Biochemist: The target is a flavodoxin family protein from Anaerofustis: MKYSIYYESKTGNTKLLAEKAYEILKKDIVNFEEYKGNYIDYNEDIIIVGFWTDKGGATDNIKELLSKIENKKIILFGTAGFMSDKEYYEKIINNVKEDINESCEVIDYFMCQGKMGIGIRKRYEKSLETNPDDENIKVMIKNFDNALSHPDEEDLKAFEGLLTKYM

The starting design is a 63-residue minibinder: QEDDEEEEEEEEEFFRELMEFMLFYMIQNGAEFNEDFIDEFLAQFGNFFDPDEIEAFKEFIRQ

Folding the sequences together gives this model.
Amino acid sequence: MKYSIYYESKTGNTKLLAEKAYEILKKDIVNFEEYKGNYIDYNEDIIIVGFWTDKGGATDNIKELLSKIENKKIILFGTAGFMSDKEYYEKIINNVKEDINESCEVIDYFMCQGKMGIGIRKRYEKSLETNPDDENIKVMIKNFDNALSHPDEEDLKAFEGLLTKYM
Amino acid sequence: QEDDEEEEEEEEEFFRELMEFMLFYMIQNGAEFNEDFIDEFLAQFGNFFDPDEIEAFKEFIRQ
Repeated sequence: MKYSIYYESKTGNTKLLAEKAYEILKKDIVNFEEYKGNYIDYNEDIIIVGFWTDKGGATDNIKELLSKIENKKIILFGTAGFMSDKEYYEKIINNVKEDINESCEVIDYFMCQGKMGIGIRKRYEKSLETNPDDENIKVMIKNFDNALSHPDEEDLKAFEGLLTKYM
Repeated sequence: QEDDEEEEEEEEEFFRELMEFMLFYMIQNGAEFNEDFIDEFLAQFGNFFDPDEIEAFKEFIRQ
């Protein structure tokens, strides 16, 4: 079984997952790169594509990559700043699938939380100063704090468990 | 000028995360993504925003 891995990472979250996939599959990897607009069919069996969540889906850069892949099995992986939820993550994945050619098969996917930039927390803190009794702002600060450690060792182990099914 | 660029990047990053929360909230409540939902979200979660940011957030969503 031969693999290619393409990814895009904004703040390093998705890169951590991509590097884990590389570590596990490296003997059988024919291409590993951060996608910059050049897709080559290396006659691999499975293409693994990593994205960060932008407006409920992948970026235009990753959508462009997905539109070029034909007649392949695809594994998707992604990161989002908001807490883990099966329905939310399935919605994101379903949106990403809209850019995948019908000749391809998405055989599995993985989603986990990823840490957010410190500017997000500062902004929530400003809003809370103006509205100190707002429980929704407090919930978002808790989500930020929970995200700080993600992707964590449990996320990486779960991703490894998924990938070993295809070895 | 430098402050303006940094502030815009922070605003866009903030709007991006709030859009993710809005989409999560929509799914949890079984709602449809339409203008009525967006108006209800902004009415309920308006305290996240400075008063002058609400229209900018609506423009961000429409992109």

Where do they meet?

Structural biologist: The binder's first helix lies along target K10, D54, K55, F82, Y88 and I120, while its second reaches target Y124, N136, I137 and M140. All structures and binding effects here are computed predictions, not measurements.

Biochemist: The first trial edits the binder with F14W, F21A, L23S and F24R. What do those residues touch?

Structural biologist: F14 rests on target R123 and Y124, F21 on F82 and M140, and F24 on F82, M83, D85 and Y88; L23 only grazes Y88 and its surroundings. The variant scores far below the start, with no reliable placement. Disturbing so much aromatic packing together may be responsible.

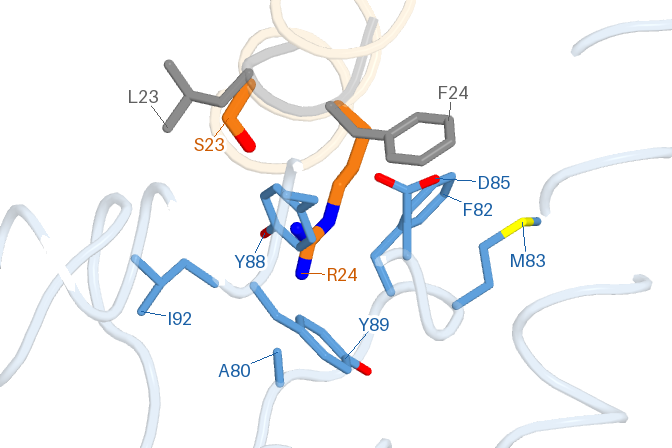
F24R and L23S overlaid on the earlier pose near target F82 and Y88, with old side chains gray, new ones orange and target residues blue. Only one of the repeated predictions is pictured each time, with dashes for its possible hydrogen bonds; only those that persist from model to model count as bonds in the text.

Biochemist: What about R16D with F45Y?

Structural biologist: R16 forms a salt bridge with target D54 but sits near the like-charged K10; F45 touches N136. This lands far below the start, its pose uncertain. Aspartate may be repelled by D54, though F45Y could also contribute.

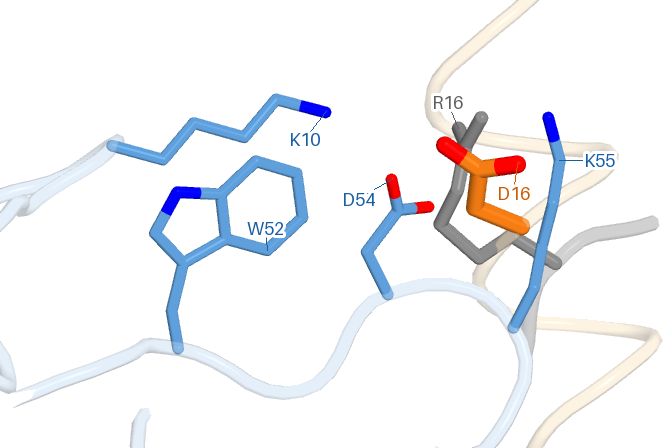
R16D beside target K10, D54 and K55.

Biochemist: And R16N with I27L?

Structural biologist: Besides R16's charged contacts, this involves I27, which lies against target E87, Y88 and K91. The pair scores above the start and becomes the running best. N16 hydrogen-bonds to the backbone of target T53 and K55, and L27 keeps the same partners. A neutral amide plausibly suits this loop of mixed charges, although neither edit is tested alone.

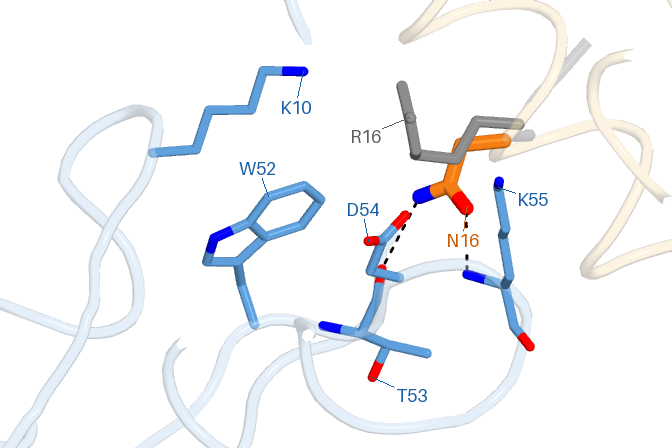
R16N beside target T53, D54 and K55.

Biochemist: How do N16S, F21W, F45L and Q63M fare?

Structural biologist: N16 holds those backbone bonds, F21 meets target F82 and M140, F45 meets N136, and Q63 brushes K55. The result falls below the running best. W21 reaches further, to target M83, V139 and N143, and L45 retains N136, but S16 loses the backbone bonds, perhaps being too short.

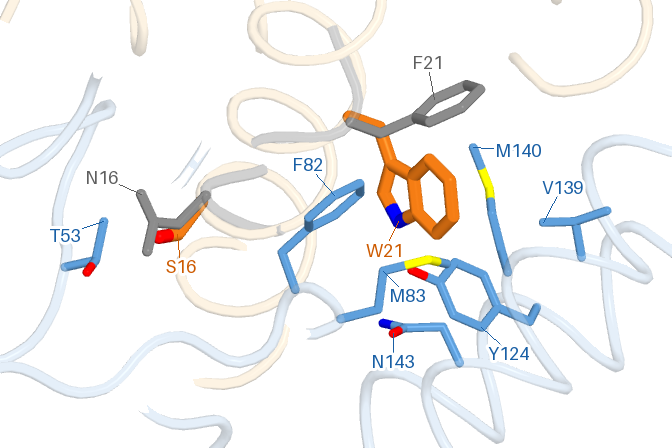
F21W and N16S with target T53, F82 and M140.

Biochemist: Next come E17A, L18V, L27R and F45Y.

Structural biologist: E17 contacts target M116, L18 skims Y124, L27 leans on E87, Y88 and K91, and F45 on N136. Together they score far below the running best, without a dependable pose. Arginine beside target K91 is one possible cause.

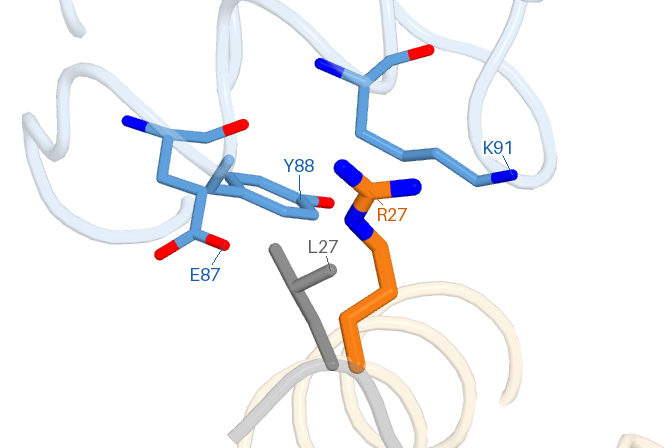
L27R overlaid on the earlier pose near target E87, Y88 and K91.

Biochemist: What happens with L18I and F45W?

Structural biologist: L18 has just that light touch on target Y124, and F45 sits against N136. Again the design is far below the running best, and cannot be placed confidently. These modest contacts don't explain it; the binder's own helix packing might be disturbed.

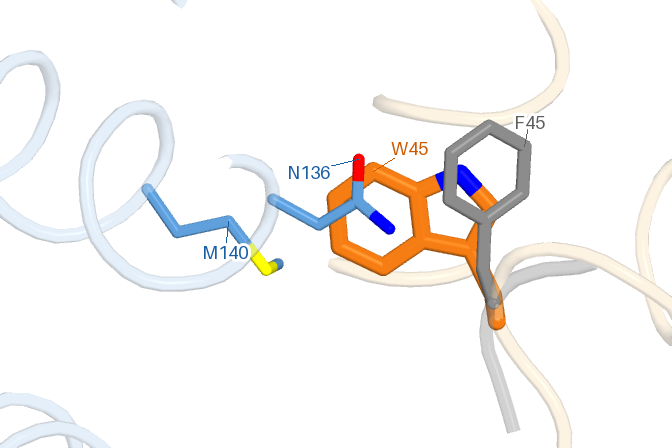
F45W near target N136 and M140.

Biochemist: Take L18E, N47Q, F48Y and E53A.

Structural biologist: L18 borders target Y124, N47 hydrogen-bonds to D134, and E53 pairs with R123. F48 nestles among target Y124, N136, I137 and M140. The combination drops far below the running best, leaving the pose unresolved. A hydroxyl may suit that largely nonpolar pocket poorly, and the salt bridge is removed too.

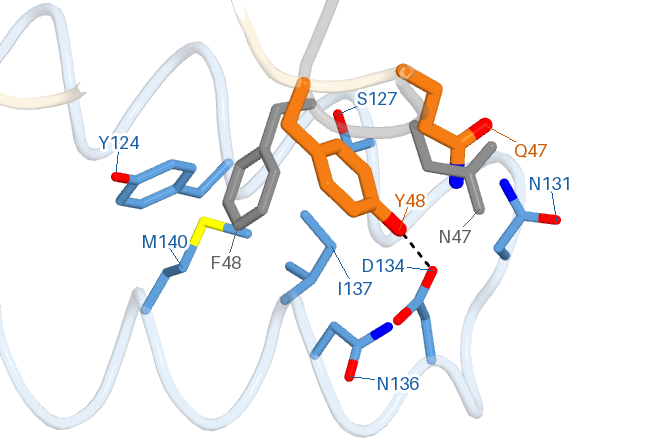
F48Y and N47Q among target Y124, D134, I137 and M140.

Biochemist: And N16D, M19Q, E20K and L23M?

Structural biologist: N16 bonds to the target backbone, M19 lies on K55, E20 touches F82 and hydrogen-bonds to Y88, and L23 is peripheral. This set scores far below the running best, with no trustworthy pose. Aspartate at 16 is again suspect, since it lacks asparagine's side-chain hydrogen-bond donor.

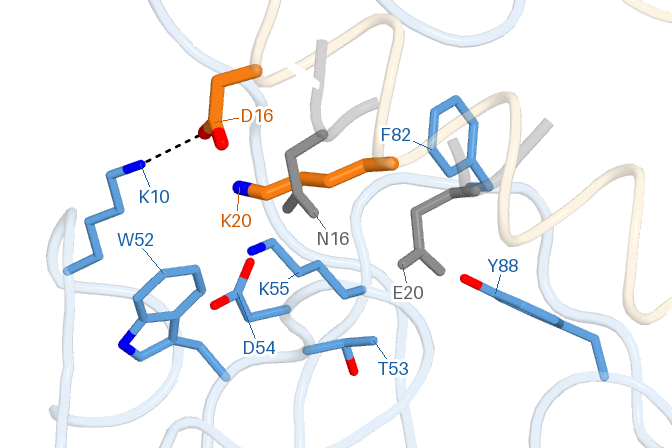
E20K and N16D near target D54, K55 and Y88.

Biochemist: How about M19Y, E20G, F21N and F24Y?

Structural biologist: M19 meets target K55, E20 meets F82 and Y88, F21 meets F82 and M140, and F24 covers F82, D85 and Y88. The variant comes out above the running best and replaces it. Y19 and N21 keep their partners, Y24 adds target M83, and G20 gives up the Y88 hydrogen bond. Binder E17 now bonds to the F82 backbone, and L23 settles against Y88 and K91. Glycine may let the helix sit closer, but no edit is isolated.

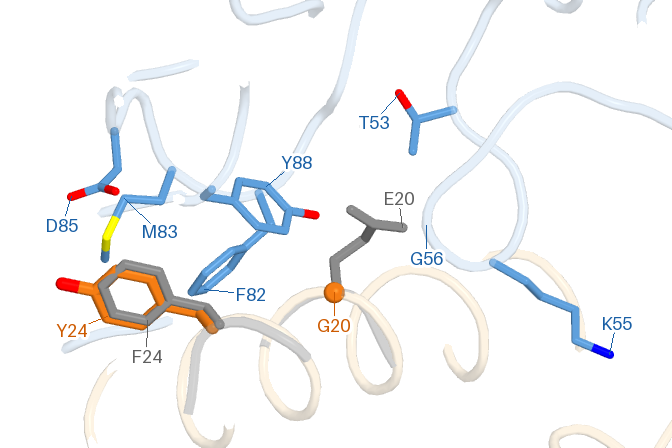
F24Y and E20G near target F82, M83 and Y88.

Biochemist: What do L18K and F49Q do?

Structural biologist: L18 and F49 scarcely reach target Y124 and R123, respectively. The pair ranks far below the running best, its placement unclear. Such faint contacts offer little explanation; both hydrophobic residues may support the binder's fold.

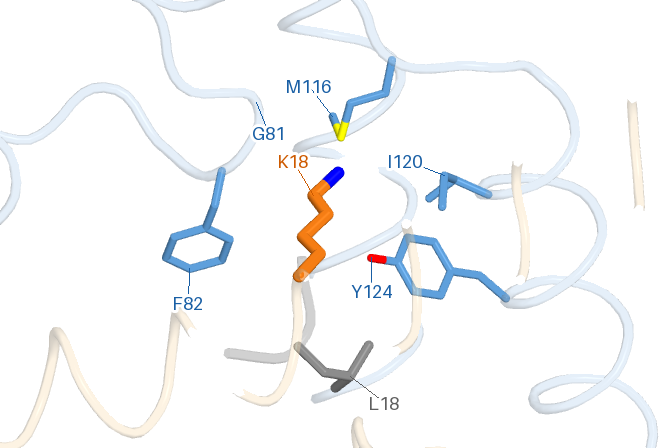
L18K overlaid on the earlier pose near target I120 and Y124.

Biochemist: Then E13D, E17I, F48M and I61V?

Structural biologist: E13 touches target I120 and bonds to the G117 backbone, E17 bonds to the F82 backbone, F48 fills its pocket, and I61 grazes K55. These score below the running best. D13 switches to a salt bridge with target K10, I17 loses the hydrogen bond, and M48 loses N136, with V61 changing little. The lost bonds and ring could each matter.

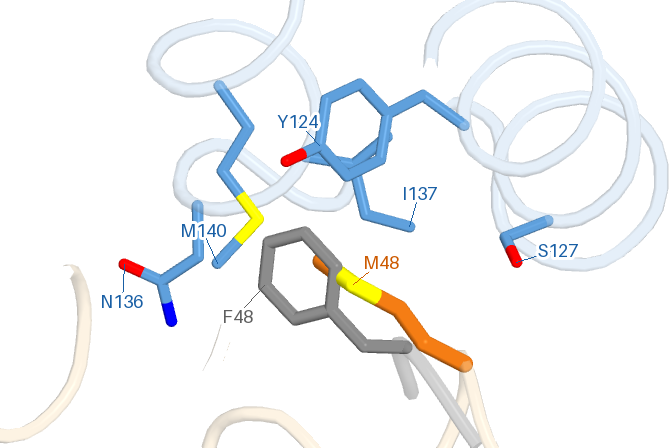
M48 replacing F48 among target Y124, I137 and M140.

Biochemist: What of E11L, E12R, F14Y and L23M?

Structural biologist: E11 and E12 have no lasting target contact, F14 rests on I120, R123 and Y124, and L23 on Y88 and K91. This design scores above the running best and is carried forward. Y14 keeps its partners, M23 adds target G56, L11 brushes R123, and R12 stays clear. Binder E9 gains a salt bridge to target K10, and E13 moves there from G117 and I120. Better charge pairing and methionine's reach may both help.

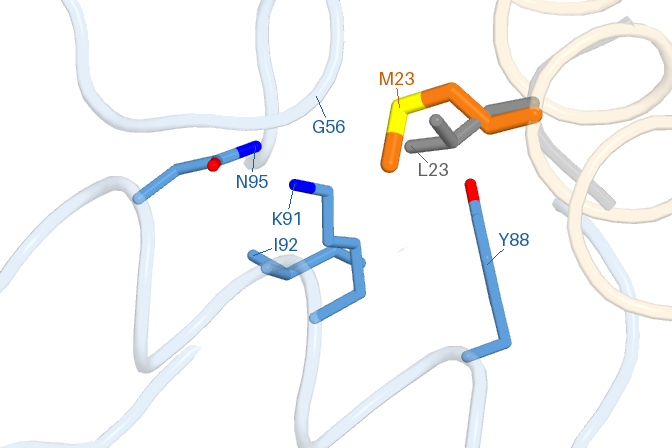
L23M beside target G56, Y88 and K91.

Biochemist: Consider E13K, L18R, L27R and R62E.

Structural biologist: E13 pairs with target K10 and L27 lies on Y88 and K91, while L18 and R62 lightly touch M140 and K55, respectively. The outcome is far below the running best, with no convincing pose. New positive charges facing K10 and K91 probably repel.

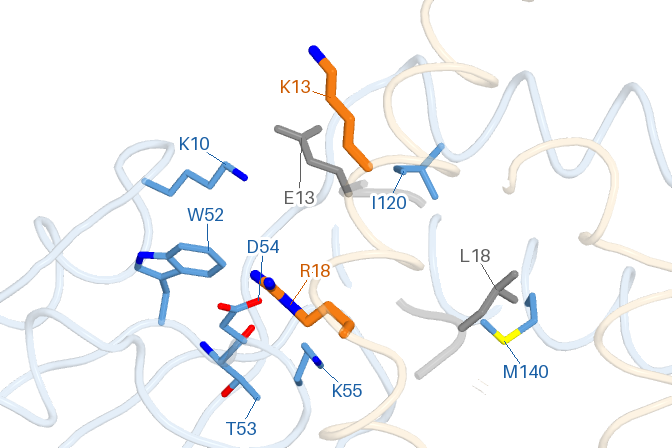
L18R and E13K overlaid on the earlier pose near target K10 and M140.

Biochemist: And L11A, N16L, G20R and F48R?

Structural biologist: L11 skims target R123, N16 bonds to T53 and K55, G20 sits near F82 and Y88, and F48 occupies its pocket. They score far below the running best, and no pose is reliable. Lost hydrogen bonds, crowding at 20 and a buried charge at 48 are all plausible causes.

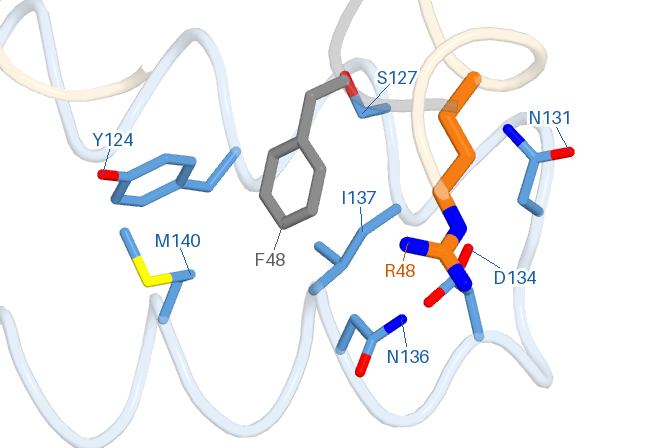
F48R overlaid on the earlier pose among target Y124, I137 and M140.

Biochemist: What about E13R with I61E?

Structural biologist: E13 has its salt bridge to target K10, and I61 a backbone hydrogen bond with K55. This pair also falls far below the running best, its pose undetermined. Charge reversal beside K10 is a likely factor, though losing the nonpolar I61 may matter.

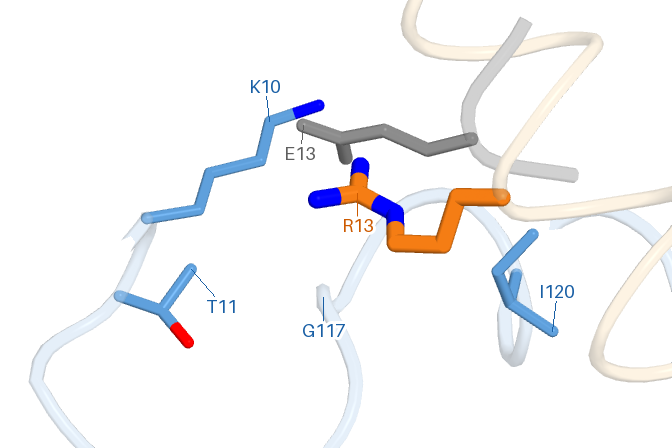
E13R near target K10 and I120.

Biochemist: How do E10D, E13R, M23A and N47D compare?

Structural biologist: Binder E10 pairs with target R123 and E13 with K10; M23 spans G56, Y88 and K91, and N47 bonds to D134. The variant is far below the running best and lacks a credible pose. R13 and D47 would each face a like charge, presumably unfavorably.

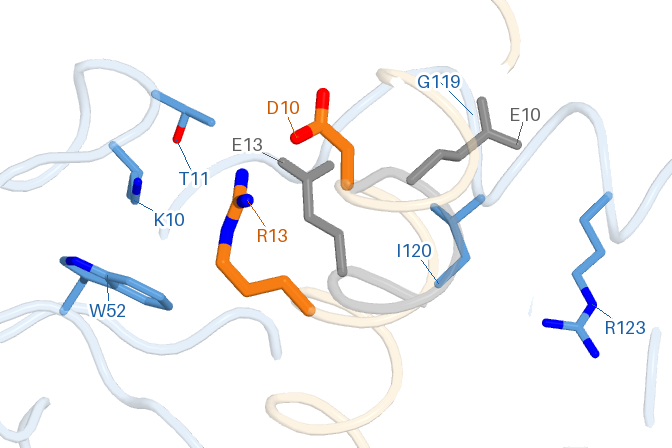
E13R and E10D near target K10 and R123.

Biochemist: Now L11M, N21W, F48M and E53K?

Structural biologist: L11 brushes target R123, E53 pairs with it, N21 touches F82 and M140, and F48 sits in its pocket. The set scores below the running best. M11 and W21 gain contact, but M48 loses target Y124, K53 leaves R123, and binder E9 loses K10. The added bulk apparently fails to compensate.

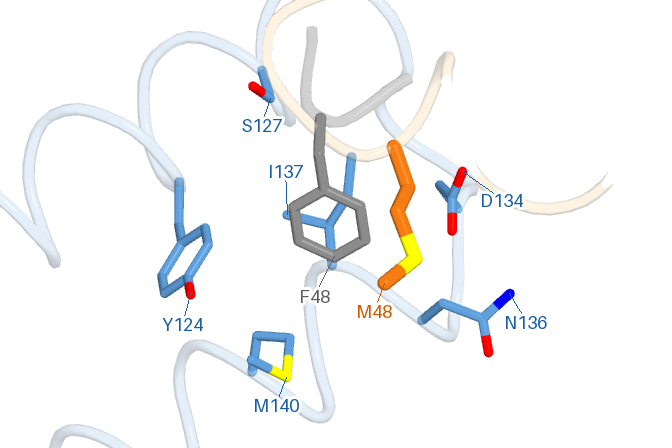
F48M among target Y124, N136, I137 and M140.

Biochemist: And E9I with N21D?

Structural biologist: E9 forms a salt bridge with target K10, and N21 lies against F82 and M140. Far below the running best is where this lands, with its placement uncertain. It removes a charge pair and puts a carboxylate against nonpolar residues; either could be costly.

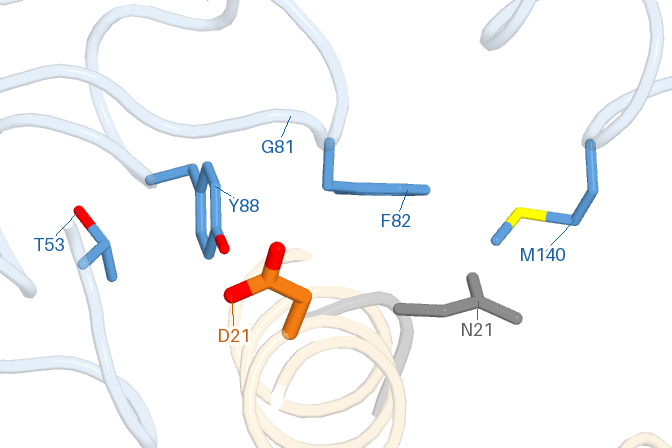
N21D overlaid on the earlier pose near target F82 and M140.

Biochemist: Which design is best overall?

Structural biologist: The one combining E11L, E12R, F14Y, R16N, M19Y, E20G, F21N, L23M, F24Y and I27L. It scores far above the start, with a confidently predicted interface. Its sequence is: QEDDEEEEEELREYFNELYGNMMYYMLQNGAEFNEDFIDEFLAQFGNFFDPDEIEAFKEFIRQ

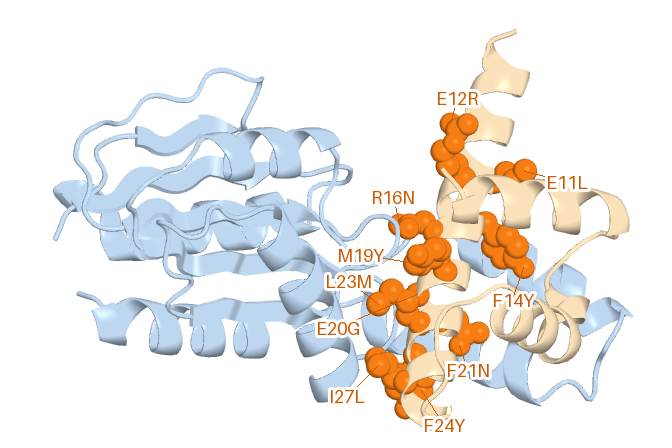
The final complex, target pale blue and binder pale orange, with side chains that differ from the start as orange spheres.

Biochemist: So what does this target want from a binder?

Structural biologist: The predictions favor aromatic rings at binder 14, against target I120, R123 and Y124; at 19, against K55; and at 24, against F82 and M83. Phenylalanine is preferred at 45, and at 48 in the pocket of Y124, I137 and M140. Methionine at 23 and leucine at 27 cover target Y88 and K91, alongside glycine at 20 and a neutral asparagine at 21.

For polar contacts, they favor glutamates at binder 9 and 13 facing target K10, at 10 and 53 facing R123, and at 17 by the F82 backbone. Asparagine suits 16, by the T53 and K55 backbone, and 47, by D134.

They disfavor positive charge at 13, 27 or 48, aspartate at 16, 21 or 47, and replacing L18, despite its slight contact. Since the edits always come in groups, each single-position preference remains an inference.